Editing an antibody against a putative addiction module antidote protein

The target is a bacterial protein from Pseudomonadota, annotated as a putative addiction module antidote; the sequence here may be just one domain of it. The site spans helices and loops near its N-terminus, along with patches from farther down the chain. The binder is an antibody Fv, with each chain numbered sequentially as shown. All structures and outcomes here are computed predictions, and none comes from an assay.

Target: MKTCAKHDDWLMCQLADVEFAAEYLNAASEDEDPASYLAALRKVVEARGGMAFVAEKTNLSRETLYRTLSSRGNPTIRTLNAVLKATGLRFGVSANAS

Starting design: VH: EVQLVESGGGLVQPGGSLRLSCAASGFDLEYYYIHWVRQAPGKGLEWVGWIFSLIGRTDYADSVKGRFTISADTSKNTAYLQMNSLRAEDTAVYYCARKSLGIFYWGQGTLVTVSS VL: DIQMTQSPSSLSASVGDRVTITCRASQDIYSSLAWYQQKPGKAPKLLIYSASSLQSGVPSRFSGSGSGTDFTLTISSLQPEDFATYYCQQQFNLILTFGQGTKVEIK

Structure prediction before any mutation:
């Protein structure tokens, strides 16, 4: 966090901003591959408390959280909502662009 | 509307203590980094520290480390700056601020004067 | 810490002049830079964020440019209300650092 010189380090610093994290996830949701969203969500979790903190906050085992958010994971709506809430976010939907 | 209101400033003797408050409205303080920034009379802006209440973390500038403590009461949506062992060079207007998307929302500031 | 060096420290200019203020970062901060205006007794007012984005309600005579380490605030035609001190701020990380300020005086 102190040295955000590399792109990944810069991203972690920006994701500390909850509004940036929301925009980051929304952008990732436009990808056809759900793994892109899960990868973005892992970054948000890392930046906003880490896997251990979020697992504790959501009352999930760390193993379950790692597996669920992995590239092949398929989180339930309940799990996704709990993870988002633990990081200061919530579900939102918008109409498709017209 | 996002608002931050500082309070608790005043006159205090060197070596004394004072606690400042930063009352937030229009957002949930717990989910944001809350910064304290100060400005001595006729001088520039100096970062003091931050609190991130969600994970219970703080950080401080070297000039205040060990003397100042930042805390928050999320049920009151308020951050605090506890200032101990005050020195004349701590005389400044103290602001609290929140960042969102490159934009900092600032309070109006509260003046702390440290003099004998 | 990321050092922000602002230049000049002060300047005098006439209404209508083009004014340029520079800010240099001690390391690459990409476009993570803001410019503020501050008048005596007031909190800083945001002018430019993300190096070049104009904040809502700020007159178009203000513009920002640069990326990496070198940044510029330009006032294309100075107005009487622009008499103030200007600060740059890096927003790259959580340890906020500011330029020392540039006082703009109307001649």
């Amino acid at each position: 966090m102190k040295t955000c010189a590399k792109h990944d380090d810069w991203l972690m610093c920006q994701l500390a901003d909850v509004e940036f994290a929301a925009e980051y996830l929304n952008a990732a949701s436009e990808d056809e591959d759900p793994a892109s969203y899960l990868a973005a969500l892992r970054k948000v979790v890392e930046a906003r408390g880490g896997m251990a903190f979020v697992a504790e906050k959501t009352n999930l085992s760390r193993e379950t959280l790692y597996r669920t958010l992995s590239s092949r994971g398929n989180p339930t709506i309940r799990t996704l909502n709990a993870v988002l809430k633990a990081t200061g976010l919530r579900f939102g939907v918008s109409a498709n662009a017209s | 509307e996002v608002q931050l209101v500082e309070s608790g400033g005043g006159l205090v003797q060197p070596g004394g203590s004072l606690r400042l408050s930063c009352a937030a409205s229009g957002f949930d303080l717990e989910y944001y980094y809350i910064h304290w920034v100060r400005q001595a009379p006729g001088k520039g802006l100096e970062w003091v520290g931050w609190i991130f209440s969600l994970i219970g973390r703080t950080d401080y500038a070297d000039s205040v480390k060990g003397r100042f403590t930042i805390s928050a009461d999320t049920s009151k949506n308020t951050a605090y700056l506890q200032m101990n062992s005050l020195r004349a060079e701590d005389t400044a207007v103290y602001y609290c601020a929140r960042k969102s998307l490159g934009i900092f929302y600032w309070g109006q500031g509260t003046l702390v004067t440290v003099s004998s | 810490d990321i050092q922000m060096t602002q230049s000049p420290s002060s300047l005098s200019a006439s209404v209508g002049d083009r004014v340029t203020i520079t800010c240099r970062a001690s390391q690459d901060i990409y476009s993570s830079l803001a410019w503020y205006q501050q008048k005596p007794g007031k909190a800083p007012k945001l002018l430019i964020y993300s190096a070049s984005s104009l904040q809502s309600g700020v007159p178009s005579r203000f513009s920002g440019s640069g990326s990496g380490t070198d940044f510029t605030l330009t006032i294309s035609s100075l107005q009487p209300e622009d008499f103030a001190t200007y600060y740059c701020q890096q927003q790259f990380n959580l340890i906020l650092t500011f330029g020392q300020g540039t006082k703009v005086e109307i001649k």

In the starting model, heavy-chain Tyr31, Tyr32 and Tyr33 meet the target around Arg48, Glu19 and Ala16, respectively. Heavy-chain Leu54 and Ile55 lie against target Phe53, and heavy-chain Leu101 sits by target Phe20. The light chain reaches target Cys4 and Trp10. Each step edits the parent sequence, meaning the best design so far, and is compared with it.

Are heavy-chain L54K and K99H bad news for binding? Result: yes, predicted binding weakens. In the parent, Leu54 in CDR-H2 rests on target Phe53 and Thr87, while Lys99 in CDR-H3 grazes target Gln14 and Asp17. The variant has no reliable pose. A charged lysine may suit that greasy patch poorly, but the two edits cannot be separated.

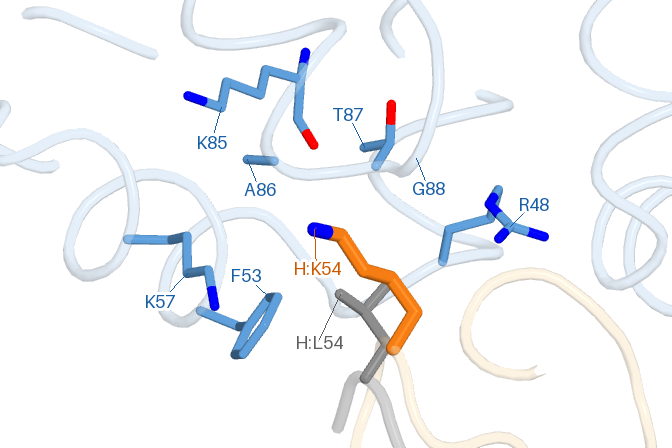
Heavy-chain L54K near target Phe53 and Thr87, overlaid on the parent pose, with the old side chain gray, the new one orange and target residues blue. These views use one predicted model apiece and draw its polar contacts as dashes; only those that persist from model to model count as bonds in the text.

Do heavy-chain D28T and light-chain S32T make binding tighter or looser? Result: tighter, by prediction, and both carry forward. Position 28 in CDR-H1 has no lasting target contact either way. In CDR-L1, Ser32 hydrogen-bonds to target Trp10, whereas Thr32 only brushes Trp10 and Gln14. Light-chain Tyr30 now packs against Trp10, which may outweigh the lost bond, though neither edit can claim the credit alone.

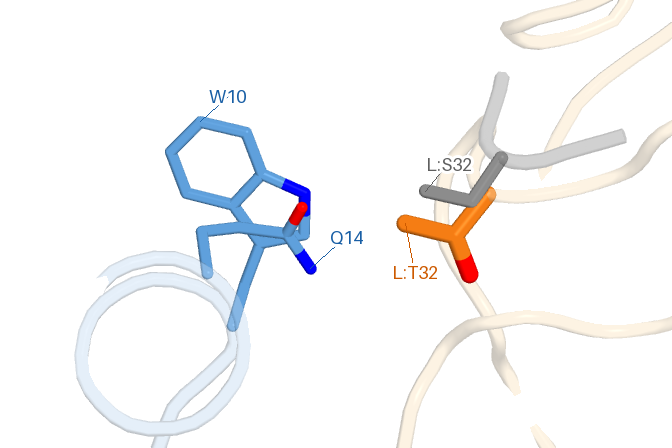
Light-chain S32T beside target Trp10 and Gln14.

Heavy-chain L101F would impair recognition: true or false? Result: true, recognition is predicted to suffer. Like leucine, Phe101 in CDR-H3 makes a backbone hydrogen bond to target Asp17 and lies against Glu19, Phe20 and Glu23. Heavy-chain Arg98 even gains a salt bridge to target Glu19, so the contacts do not explain the decline.

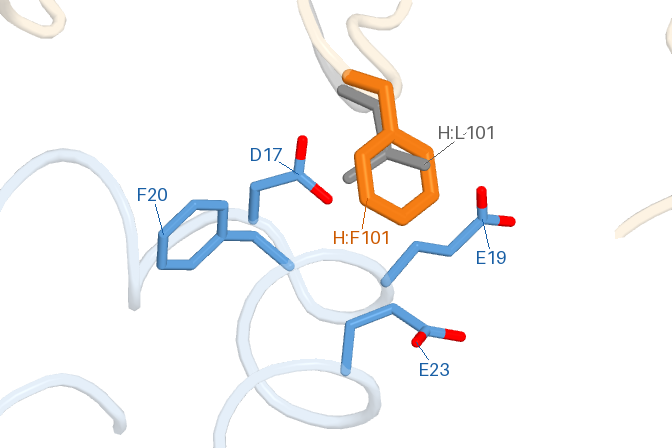
Heavy-chain L101F with target Asp17, Glu19, Phe20 and Glu23.

Are heavy-chain Y33W and S100E likely to hurt the interaction? Result: yes, the predicted loss is large. The parent's Tyr33 in CDR-H1 covers target Ala16, and Ser100 in CDR-H3 skims target Asp17 and Glu19. No convincing pose emerges for the variant. Tryptophan may be too bulky, or glutamate may be repelled by the acidic neighbours.

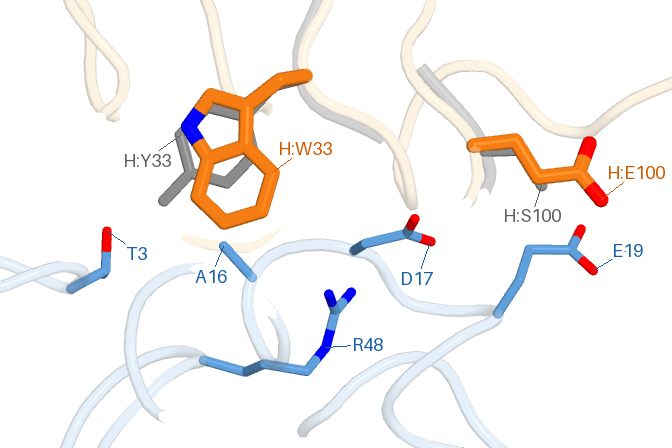
Heavy-chain Y33W and S100E near target Ala16, Asp17 and Glu19, overlaid on the parent pose.

With heavy-chain I55F and S100Y, does the antibody hold on as well as before? Result: no, its predicted grip is far weaker. Ile55 in CDR-H2 leans on target Phe53, and Ser100 sits at the edge of target Asp17 and Glu19. Both become larger aromatic residues, so crowding is plausible, but the variant's placement is too uncertain to tell.

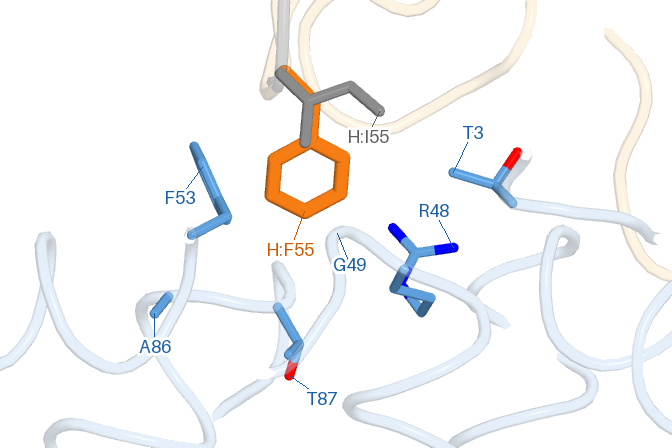
Heavy-chain I55F near target Arg48, Gly49 and Phe53, overlaid on the parent pose.

Suppose heavy-chain R57L and L101A are introduced: does predicted binding drop? Result: yes, sharply. Arg57 in CDR-H2 only grazes target Met1, while Leu101 nestles against target Glu19, Phe20 and Glu23. Alanine is probably too short to supply that packing, although the variant has no dependable pose and R57L may share the blame.

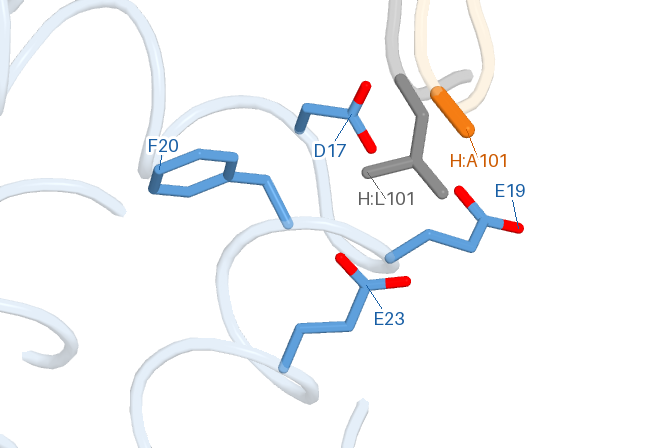
Heavy-chain L101A with target Asp17, Glu19, Phe20 and Glu23.

Is heavy-chain Y33D bad news for binding? Result: yes, predicted binding is much worse. The ring that covers target Ala16 gives way to a short, charged side chain, and the model no longer settles on a pose. This edit stands alone, so it shows that position 33 is sensitive despite its modest contact.

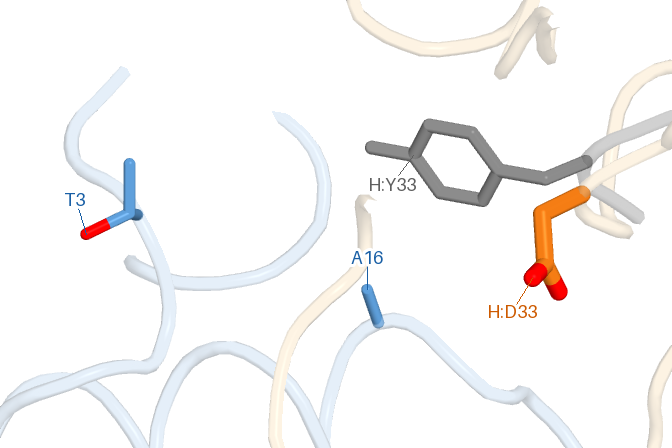
Heavy-chain Y33D near target Thr3 and Ala16.

Do heavy-chain Y32V and S100H tighten or loosen binding? Result: they are predicted to loosen it greatly. Tyr32 in CDR-H1 packs against target Val18 and Glu19 and hydrogen-bonds to the latter. Valine has neither the reach nor the hydroxyl, and histidine adds bulk where Ser100 skims target Asp17 and Glu19. Either could explain the lack of a reliable pose.

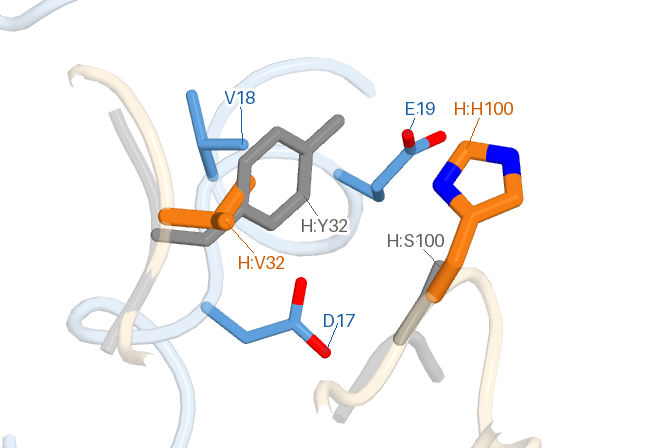
Heavy-chain Y32V and S100H near target Asp17, Val18 and Glu19, overlaid on the parent pose.

Heavy-chain Y33S would impair recognition: true or false? Result: true, and severely so in the prediction. Serine keeps a hydroxyl but gives up the ring over target Ala16, and no trustworthy pose remains. Since neutral serine fares as aspartate does, the missing ring is a likelier cause than charge alone.

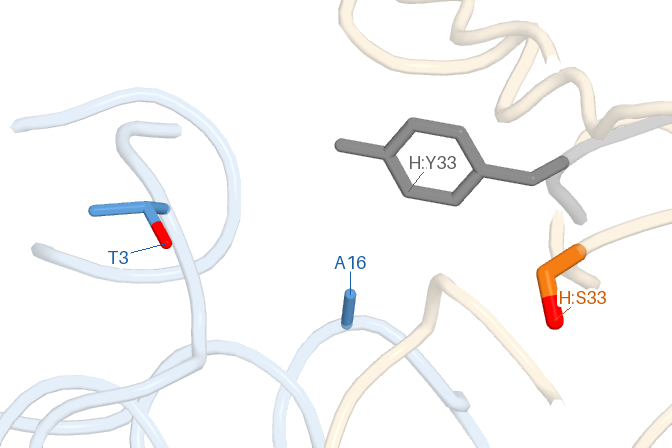
Heavy-chain Y33S near target Thr3 and Ala16.

Is heavy-chain K99R likely to hurt the interaction? Result: no, predicted binding stays about level, and the parent is kept. Lysine brushes target Gln14 and Asp17, while arginine brushes Cys13 and Asp17. One long, positive side chain replaces another, and neither engages the target firmly.

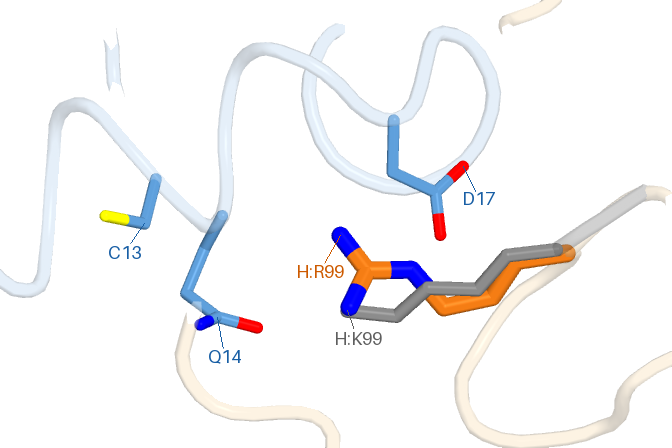
Heavy-chain K99R with target Cys13, Gln14 and Asp17.

With heavy-chain L101F and light-chain F92L, does the antibody hold on as well as before? Result: yes, about as well by prediction, so the parent stays. Phe101 again preserves leucine's contacts. In CDR-L3, Phe92 packs against target His7 and Trp10, while Leu92 keeps only Trp10. Because L101F alone scores worse, F92L may compensate, though the contacts do not show how.

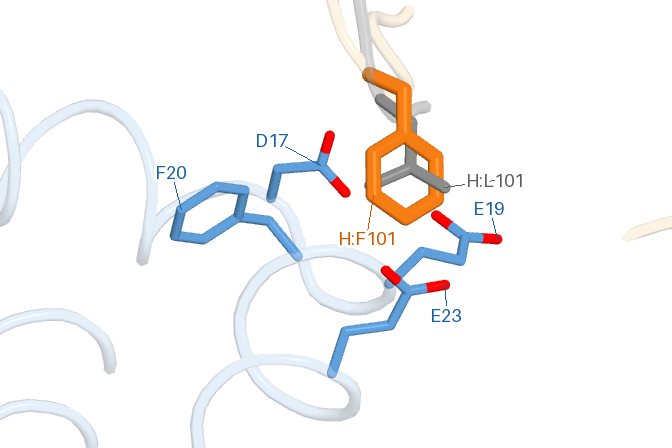
Heavy-chain L101F with target Asp17, Glu19, Phe20 and Glu23.

Suppose heavy-chain S100H and light-chain I95P are introduced: does predicted binding drop? Result: yes, it falls. The antibody takes a different pose, in which His100 lacks serine's light touch on target Asp17 and Glu19. Position 95 in CDR-L3 has no persistent contact before or after, but proline restricts the backbone and could reshape that loop.

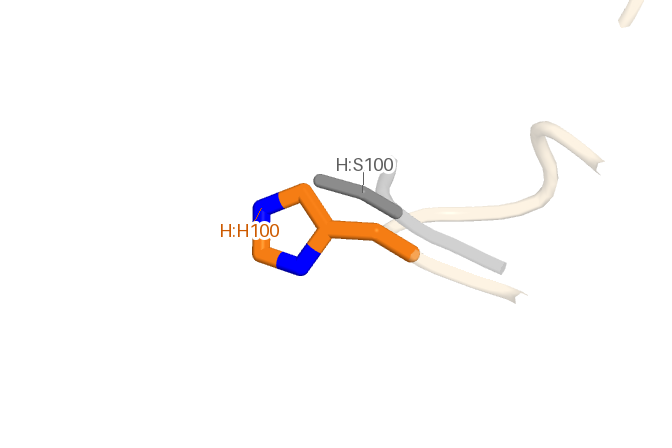
Heavy-chain S100H, with the parent overlaid on the new pose and no target residue close enough to draw.

Are heavy-chain F52M and light-chain S31N bad news for binding? Result: no, predicted binding improves, and both join the parent sequence. Position 52 in CDR-H2 just grazes target Arg48 as either phenylalanine or methionine. Position 31 in CDR-L1 makes no stable contact in either form. The contacts leave this gain unexplained.

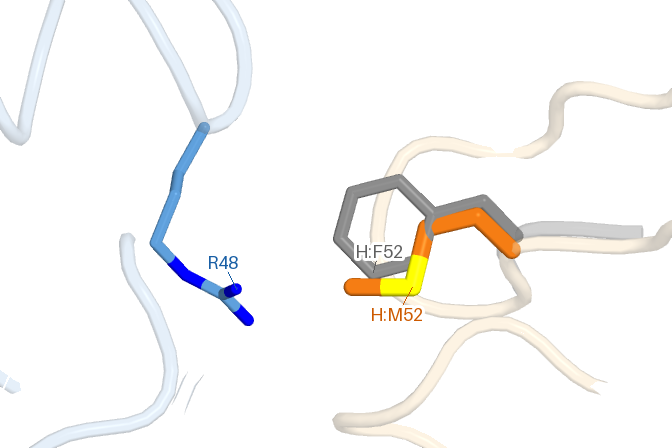
Heavy-chain F52M beside target Arg48.

Does heavy-chain K99F make binding tighter or looser? Result: tighter in the prediction, and the edit carries forward. Lysine skims target Gln14 and Asp17, phenylalanine skims only Asp17, and light-chain Asn93 gains packing against target Cys4. A positive charge therefore seems unnecessary here, even beside an aspartate. The ring may help indirectly, by changing how the loops sit.

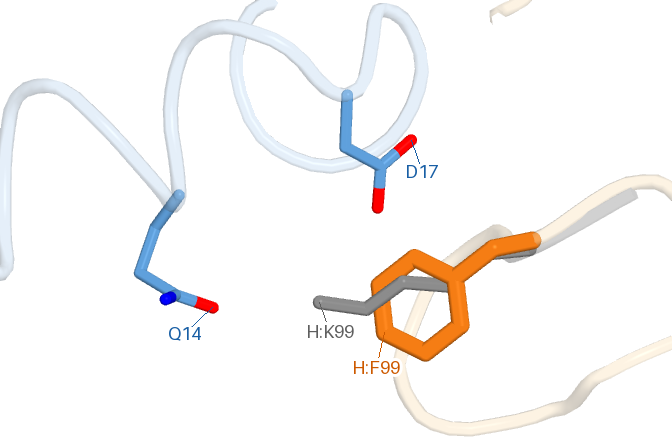
Heavy-chain K99F near target Gln14 and Asp17.

Heavy-chain L101G would impair recognition: true or false? Result: true, predicted binding declines. Glycine keeps the backbone hydrogen bond to target Asp17 but loses the packing against Glu19, Phe20 and Glu23. Heavy-chain Ser100 also trades its packing on target Glu19 for a hydrogen bond. These polar contacts apparently cannot replace leucine's side chain.

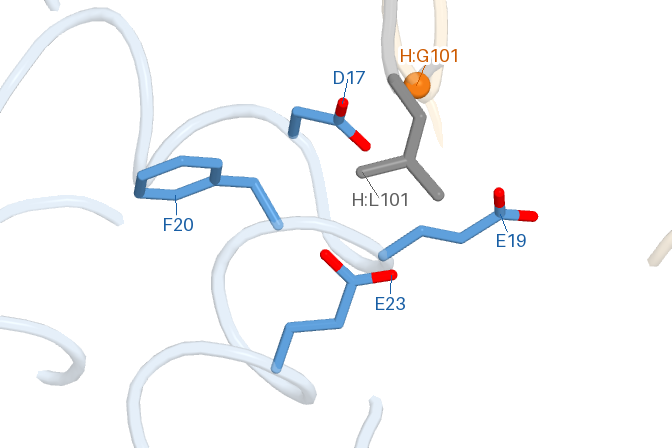
Heavy-chain L101G with target Asp17, Glu19, Phe20 and Glu23.

Are heavy-chain I55L and light-chain Y30H likely to hurt the interaction? Result: no, little change is predicted, and neither is adopted. Leu55 keeps isoleucine's contact with target Phe53 and adds Arg48 and Gly49, while His30 in CDR-L1 rests on target Trp10 as tyrosine does. Heavy-chain Arg57 gains a hydrogen bond to the backbone of target Gly49, but light-chain Asn93 loses its packing on target Cys4. The gains and loss may cancel.

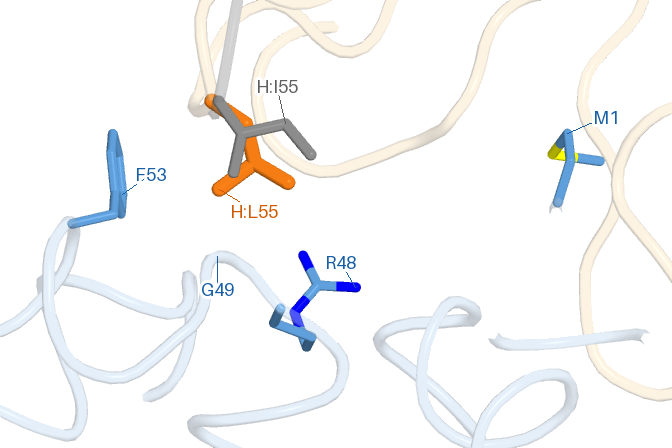
Heavy-chain I55L with target Arg48, Gly49 and Phe53.

With heavy-chain Y32G and L101I, does the antibody hold on as well as before? Result: no, predicted binding is far poorer. Glycine removes the side chain that packs against target Val18 and hydrogen-bonds to Glu19. Isoleucine branches closer to the backbone than leucine and may fit differently beside target Phe20. With no credible pose, their separate effects are unknown.

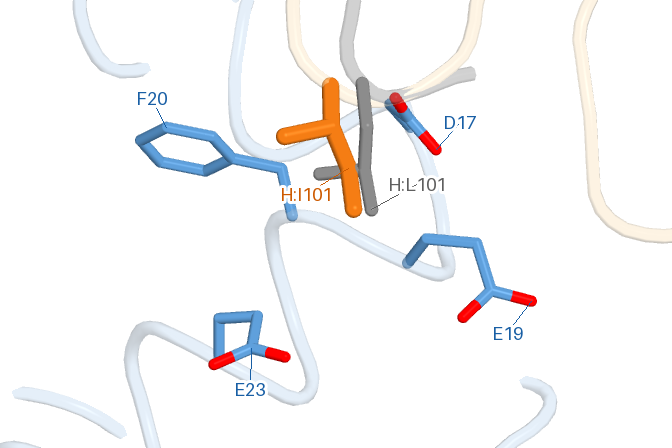
Heavy-chain L101I with target Asp17, Glu19, Phe20 and Glu23.

Suppose heavy-chain Y32R and L101R are introduced: does predicted binding drop? Result: yes, steeply. Tyr32 and Leu101 both pack against target Glu19, and Leu101 also reaches Glu23. Arginines could in principle pair with those acids, yet the variant finds no reliable pose. Shape and packing seem to matter more here than opposite charge.

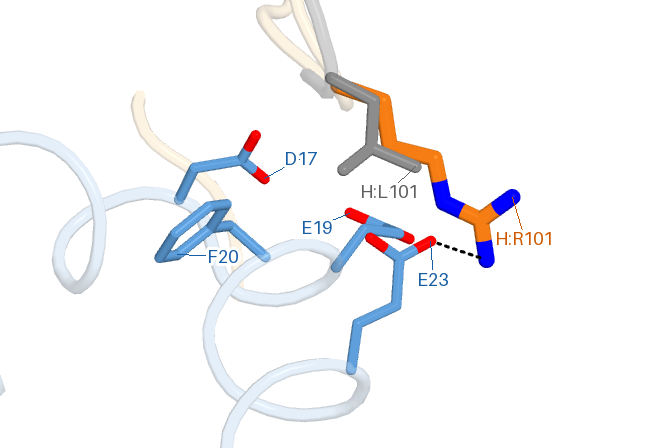
Heavy-chain L101R with target Asp17, Glu19, Phe20 and Glu23.

The best design carries heavy-chain D28T, F52M and K99F with light-chain S31N and S32T. Its predicted binding is far better than the starting design's, although the modelled interface is only moderately confident.

Final design: VH: EVQLVESGGGLVQPGGSLRLSCAASGFTLEYYYIHWVRQAPGKGLEWVGWIMSLIGRTDYADSVKGRFTISADTSKNTAYLQMNSLRAEDTAVYYCARFSLGIFYWGQGTLVTVSS VL: DIQMTQSPSSLSASVGDRVTITCRASQDIYNTLAWYQQKPGKAPKLLIYSASSLQSGVPSRFSGSGSGTDFTLTISSLQPEDFATYYCQQQFNLILTFGQGTKVEIK

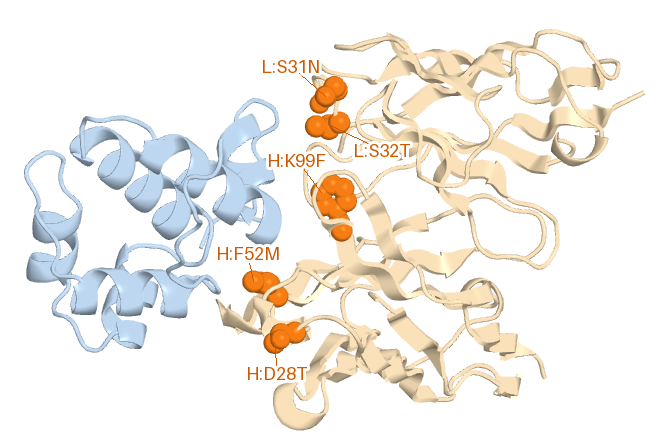
The whole final complex, with the target pale blue, the binder pale orange and the side chains that differ from the start as orange spheres.

For this target, the predictions favor preserving the central contacts and editing around them. The clearest preferences are heavy-chain Tyr33 over target Ala16 and heavy-chain Leu101, which packs against target Glu19, Phe20 and Glu23 while its backbone bonds to Asp17. Heavy-chain Tyr32 on target Val18 and Glu19, and a small heavy-chain Ser100, also look worth keeping, though both are changed only in paired edits. At heavy-chain 99, phenylalanine is favored over lysine.

Farther out, the models keep heavy-chain Tyr31 by target Arg48 and Gly88, and aliphatic side chains at heavy-chain 54 and 55 against target Thr87 and Phe53. The light chain supplies a ring at position 30 and a hydrophobic residue at 92 for target Trp10, with Asn93 and Leu94 against target Cys4. The predictions argue against small residues at heavy-chain 33 or 101, extra bulk at 100, and trading well-packed side chains for positive charges simply because the target surface is acidic.